Q: The target is a fibroblast growth factor from Percomorphaceae: MSLDRSRQEPRTLTRLYCQNGGYHLRLSPDGTVSGGRQENDTYDILRLKAVSVGVVVIKGEVTERYLAMNQNGHLYGSQAVNDECYFLEKYEENHYNTYCSQKYNWYVALKRNGRPKAGPDTHQGQKAIFFLPRASGDM

The starting minibinder is: MSEEEKKRELLRLAEELMGAVSKLEVEGREEFLKKAKDLFREFEESGVFMKREFVEDMEYAARKYLGDYNPEVREILERMKEVLRA

A: Every structure and outcome here comes from prediction, and none from measurement.

Q: The first round changes Glu42 to Gln in the binder's helix 2. The glutamate lies against target Lys111 and forms a salt bridge with it. Is predicted affinity enhanced?

A: No, greatly diminished, so the start remains the current lead. No reliable binding pose emerges. Glutamine is similar in size but neutral, suggesting that the charge matters.

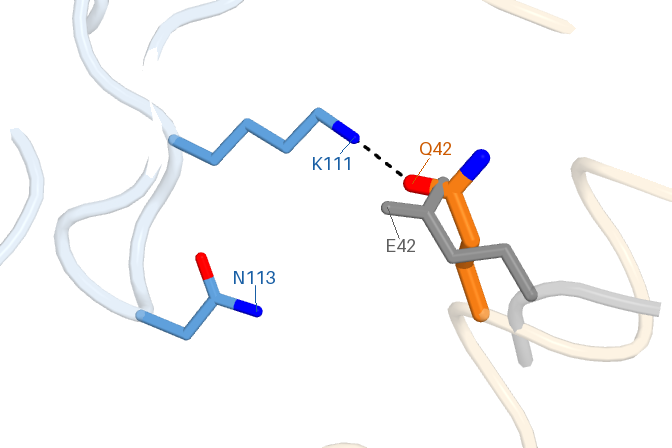
Glu42 to Gln near target Lys111 and Asn113, with the old side chain gray, the new orange and target residues blue. Throughout, dashed lines are the polar contacts of just the one model drawn; the description keeps to bonds found in a majority of the models.

Q: In the binder's helix 3, Tyr60 rests against target Asp121 and His123. Does Tyr60 to Leu favor or disfavor predicted binding?

A: It strongly disfavors it. The binder's placement becomes uncertain, perhaps because leucine lacks the ring's broad, flat face.

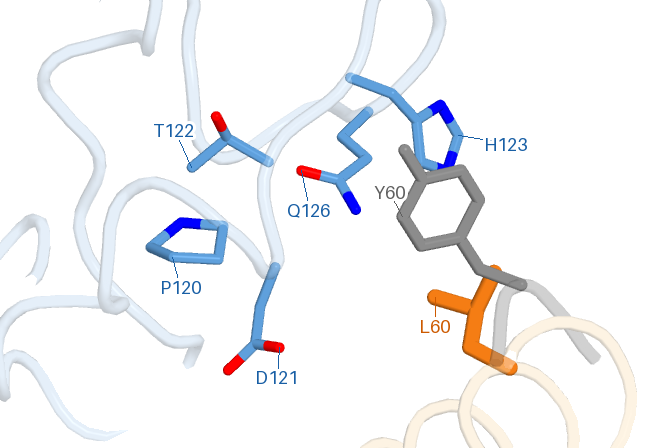
Tyr60 to Leu near target Asp121 and His123.

Q: Asp57, in helix 3, forms a salt bridge with target Lys117. Suppose we change Asp57 to Glu. Is a poorer binder expected?

A: Yes, far poorer, with no dependable pose. The charge is unchanged, so the extra carbon probably misplaces the carboxylate.

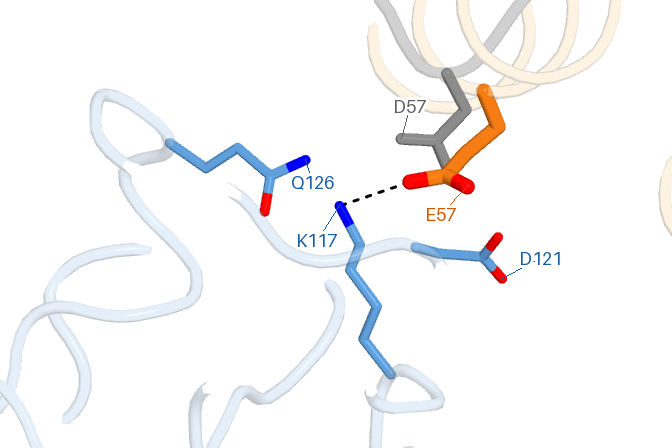
Asp57 to Glu near target Lys117, Asp121 and Gln126.

Q: Does Tyr60 to Asn, replacing the ring against target Asp121 and His123, give a better predicted binder?

A: No, a much poorer one. The complex is uncertain, and a small polar amide probably cannot cover the same surface.

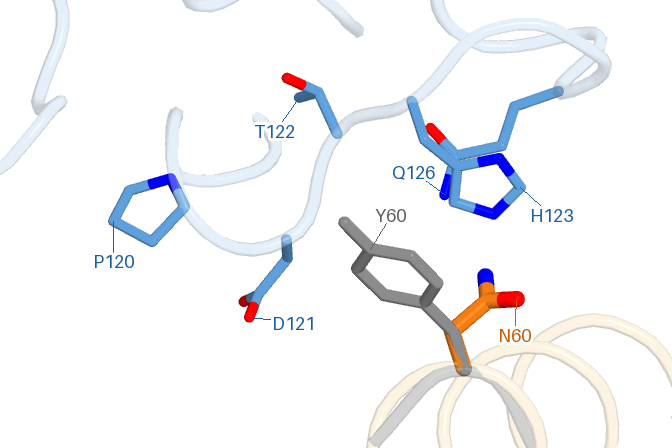
Tyr60 to Asn, overlaid on the earlier pose, near target Asp121 and His123.

Q: At that same contact, is Tyr60 to Phe predicted to improve on the current lead?

A: Yes, and it becomes the current lead. The ring still meets target Asp121 and His123, and binder Phe49 gains a backbone hydrogen bond to target Arg112. The ring appears to be the useful part, and the hydroxyl dispensable.

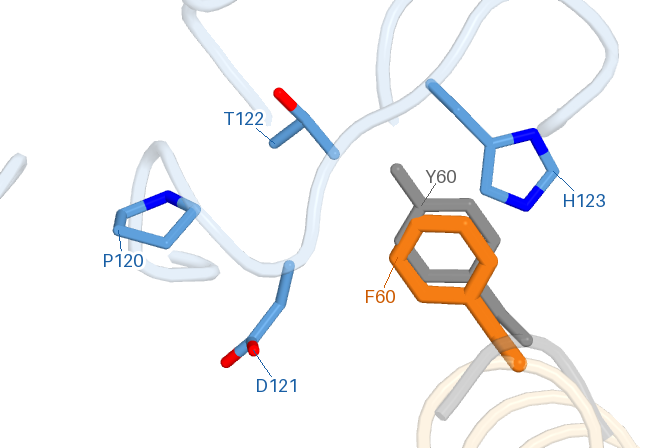
Tyr60 to Phe near target Asp121 and His123.

Q: Glu53, in helix 3, touches target Lys111, forms a salt bridge with Lys117, and hydrogen-bonds to Asn20 and the Arg112 backbone. Does Glu53 to Tyr enhance computed affinity?

A: No, it falls sharply, and no clear pose remains. A bulky neutral ring seems ill suited to this polar network.

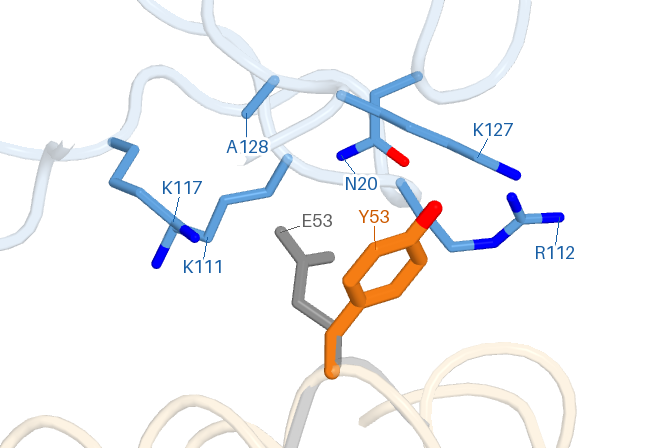
Glu53 to Tyr, overlaid on the earlier pose, near target Asn20, Lys111, Arg112 and Lys117.

Q: Within the same network, does Glu53 to Gln favor modelled binding?

A: It heavily disfavors it, leaving the placement unresolved. Glutamine can still hydrogen-bond, so losing the charge opposite target Lys117 is the likely cause.

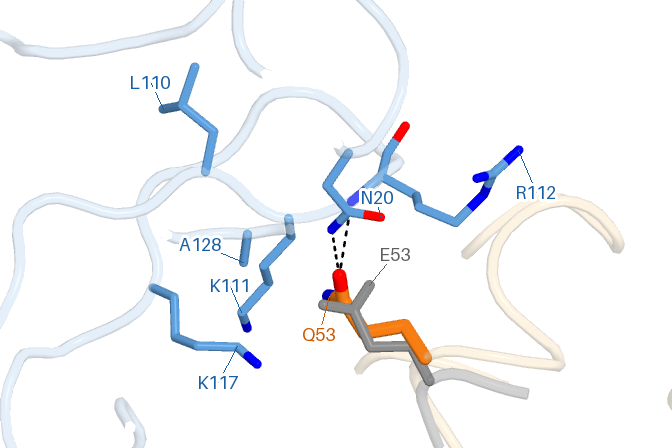
Glu53 to Gln near target Asn20, Lys111, Arg112 and Lys117.

Q: Leu39, in the binder's helix 2, has no consistent target contact. With Leu39 to Phe, would predicted binding be poorer?

A: No, far better, and this becomes the current lead. Phe39 and binder Lys35 both now press against target Asp121. The larger side chain probably spans a gap that leucine leaves open.

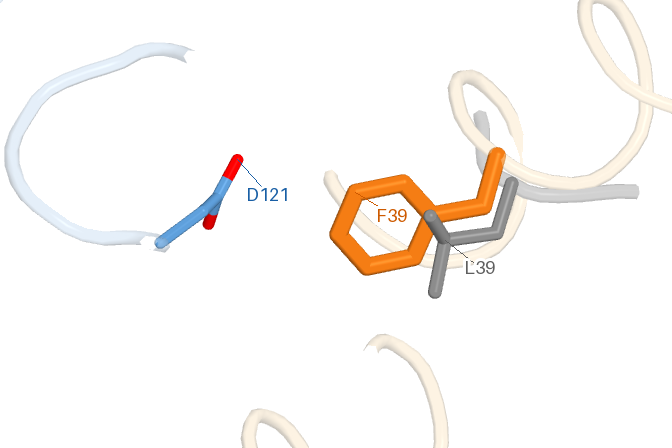
Leu39 to Phe near target Asp121.

Q: Binder Arg52, in helix 3, makes no lasting contact with the target. Does Arg52 to Glu give a better predicted binder?

A: No, they are on par, and Arg52 stays. Glutamate does not engage the target either, which may explain why reversing the charge matters so little.

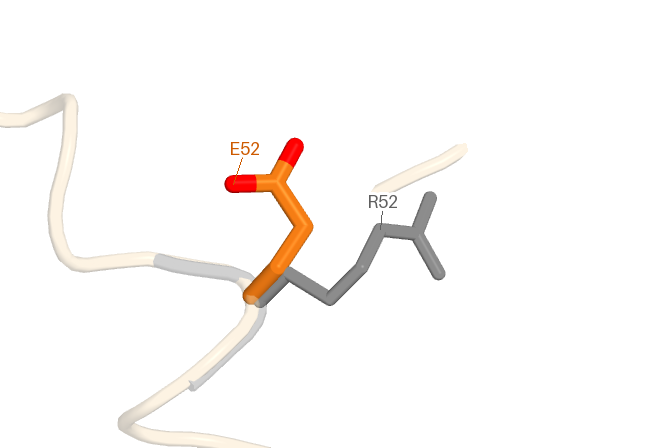
Arg52 to Glu, with no target residue close enough to draw.

Q: Phe60 sits against target Asp121 and His123. Is Phe60 to Ile a predicted improvement?

A: No, a large step backward, without a trustworthy pose. As with leucine, being hydrophobic seems insufficient.

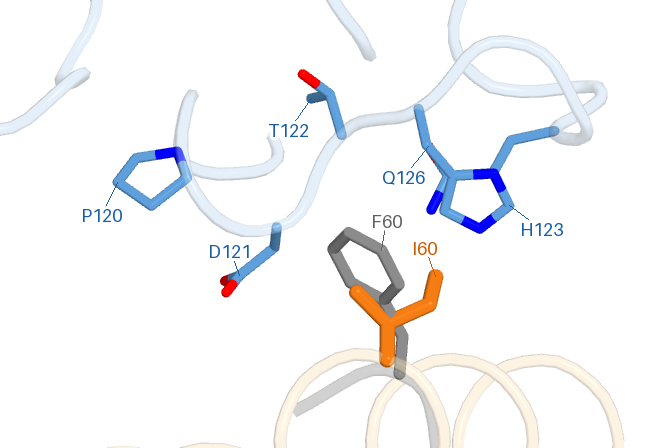
Phe60 to Ile, overlaid on the earlier pose, near target Asp121 and His123.

Q: In the binder's loop, Phe49 leans on target Arg112 and Asn113. Does Phe49 to Tyr enhance expected affinity?

A: No, it is comparable, so the mutation is not kept. Tyrosine retains both contacts and makes a backbone hydrogen bond to target Arg112. Its hydroxyl apparently adds little.

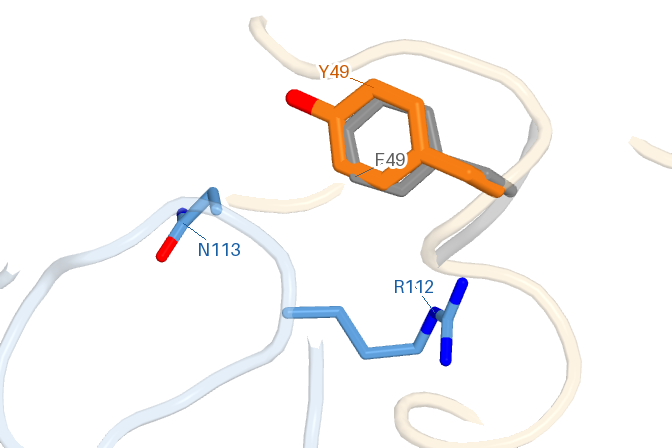
Phe49 to Tyr near target Arg112 and Asn113.

Q: Lys64, in helix 3, hydrogen-bonds to the backbone of target Pro120. Does Lys64 to Ile favor or disfavor computed binding?

A: It strongly disfavors it. No convincing complex forms, plausibly because isoleucine's side chain cannot donate that bond.

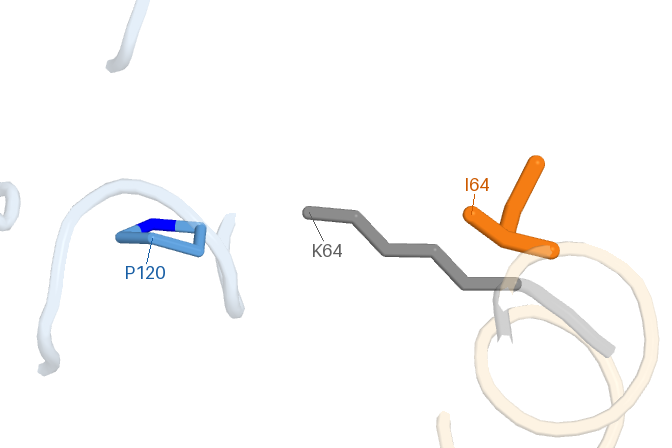
Lys64 to Ile, overlaid on the earlier pose, near target Pro120.

Q: The loop's Met50 nestles against target Arg112 and Asn113. Suppose we change Met50 to Gln. Would modelled binding suffer?

A: Yes, badly. Glutamine only grazes those residues, and binder Phe49 stops packing against them, although binder Glu53 gains packing against target Arg112. Methionine's nonpolar chain may help seat the whole loop.

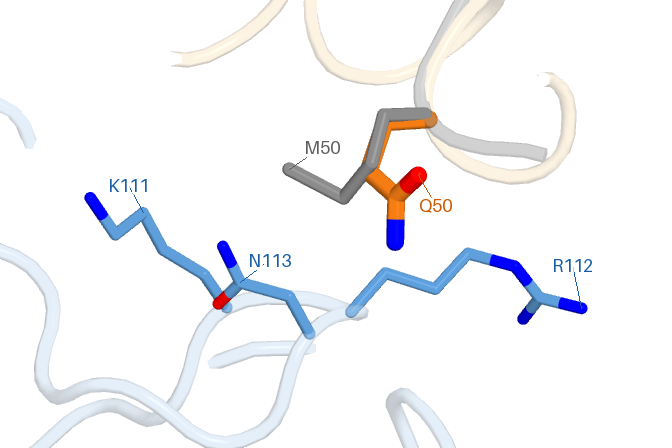
Met50 to Gln near target Lys111, Arg112 and Asn113.

Q: At the same spot, does Met50 to Asp make a better predicted binder?

A: No, a far poorer one. Aspartate touches target Arg112 and forms a salt bridge with it, but contact with target Asn113 goes, and binder Phe49 again loses its packing. The new charge pair evidently cannot compensate.

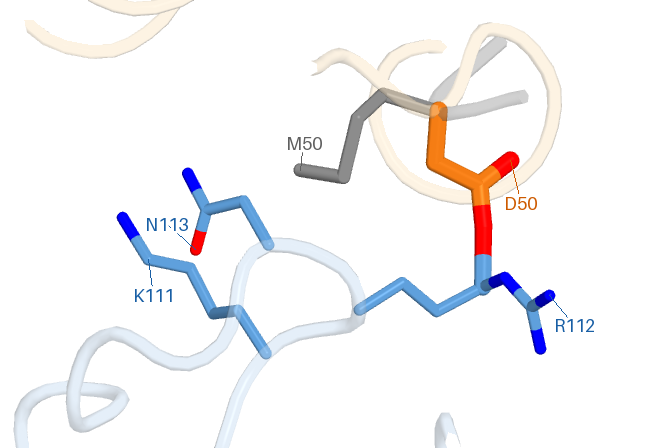
Met50 to Asp near target Lys111, Arg112 and Asn113.

Q: Back at the ring against target Asp121 and His123, is Phe60 to Val expected to improve on the current lead?

A: No, it is a major setback, with no settled pose. Short, branched valine probably cannot reach across both residues.

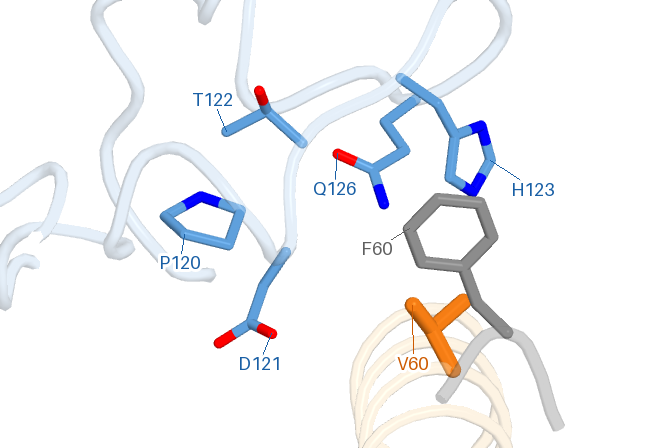
Phe60 to Val near target Asp121 and His123.

Q: Glu53 engages target Asn20, Lys111, Arg112 and Lys117. Does Glu53 to Ile enhance predicted affinity?

A: No, it is greatly diminished, and the binder cannot be placed reliably. Isoleucine offers neither charge nor side-chain hydrogen bonds, which likely undoes the network.

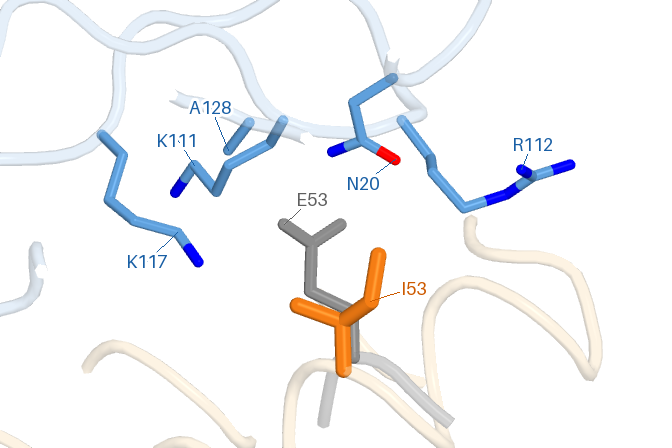
Glu53 to Ile, overlaid on the earlier pose, near target Asn20, Lys111, Arg112 and Lys117.

Q: Phe39 rests on target Asp121. Does Phe39 to Tyr favor modelled binding?

A: It sharply disfavors it. A hydrogen bond to target Asp121 replaces the ring's packing, and binder Lys35 loses its packing there too. Accommodating the hydroxyl may cost more than the bond returns.

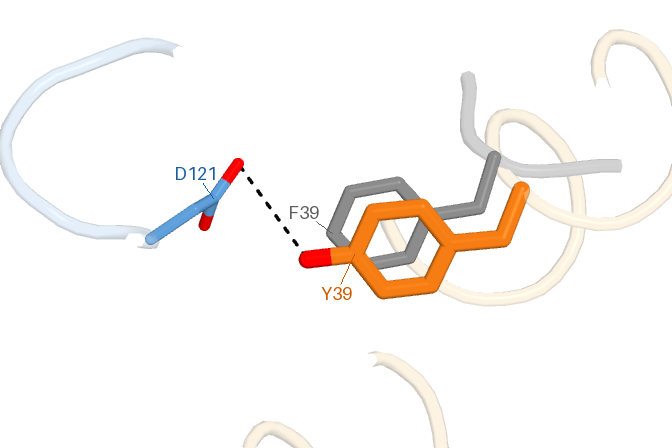
Phe39 to Tyr near target Asp121.

Q: Phe49 lies along target Arg112 and Asn113. With Phe49 to Asp, would the predicted binder be poorer?

A: No, better, and it becomes the current lead. Asp49 gives up the ring's packing and makes a backbone hydrogen bond to target Arg112. Binder Val48 now meets target Asn113, while binder Met50 trades target Arg112 for Lys111. The loop may sit better, and a negative charge may suit this basic patch, though no new salt bridge appears.

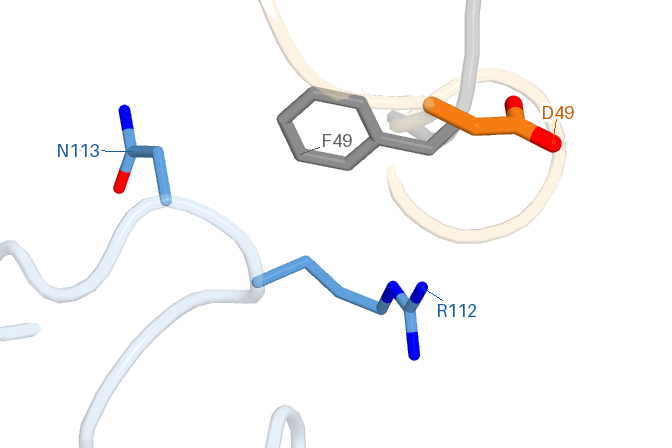
Phe49 to Asp near target Arg112 and Asn113.

Q: Glu42 now hydrogen-bonds to target Asn113, besides its packing and salt bridge with target Lys111. Does Glu42 to Leu give a better predicted binder?

A: No, a much poorer one, with no credible pose. As with glutamine, the missing charge is the likely reason.

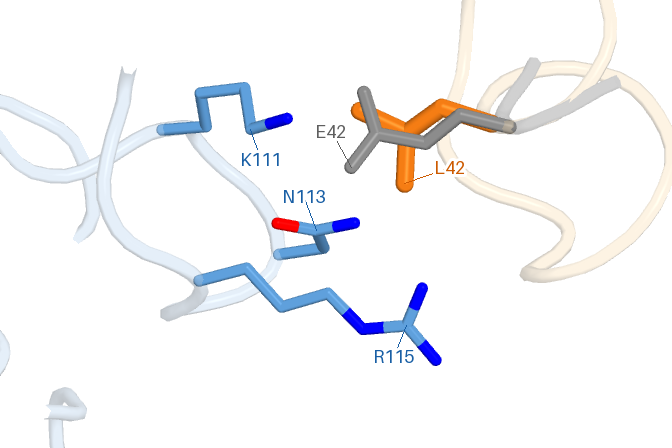
Glu42 to Leu, overlaid on the earlier pose, near target Lys111, Asn113 and Arg115.

Q: Which design ranks best overall?

A: The one carrying Tyr60 to Phe, Leu39 to Phe and Phe49 to Asp. It has a confidently modelled interface and is predicted to bind far better than the start: MSEEEKKRELLRLAEELMGAVSKLEVEGREEFLKKAKDFFREFEESGVDMKREFVEDMEFAARKYLGDYNPEVREILERMKEVLRA

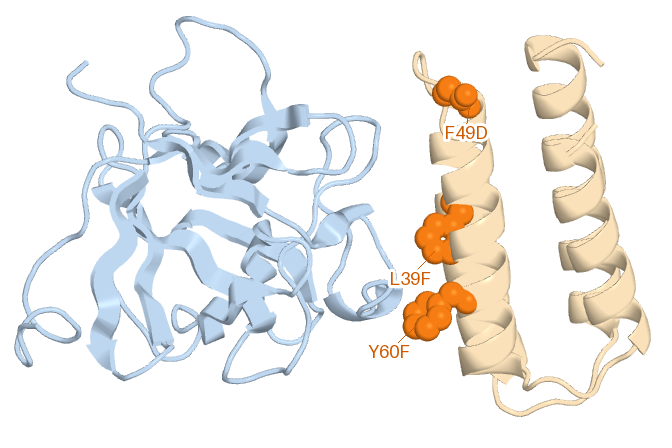
The final complex, with the target pale blue, the binder pale orange and side chains that differ from the start as orange spheres.

Q: What does this target want from a binder?

A: The predictions favor acidic side chains facing the target's lysines: Glu42 opposite Lys111, and Glu53 and Asp57 opposite Lys117. Around target Asp121 and His123, they favor phenylalanine at binder positions 39 and 60. Alongside these, binder Lys35 pairs with target Asp121, and binder Lys64 bonds to the target's Pro120 backbone. In the binder's loop, they favor Met50 with Asp49, while Val48 adds contact with target Asn113. Position 49 tolerates some variety, as does the noncontacting position 52.

They disfavor neutral replacements at 42 and 53, a longer acid at 57, nonaromatic residues at 60, polar substitutes for Met50, a hydroxyl on Phe39 and loss of the donor at 64. A new hydrogen bond or salt bridge can be a poor trade when the packing around it is lost.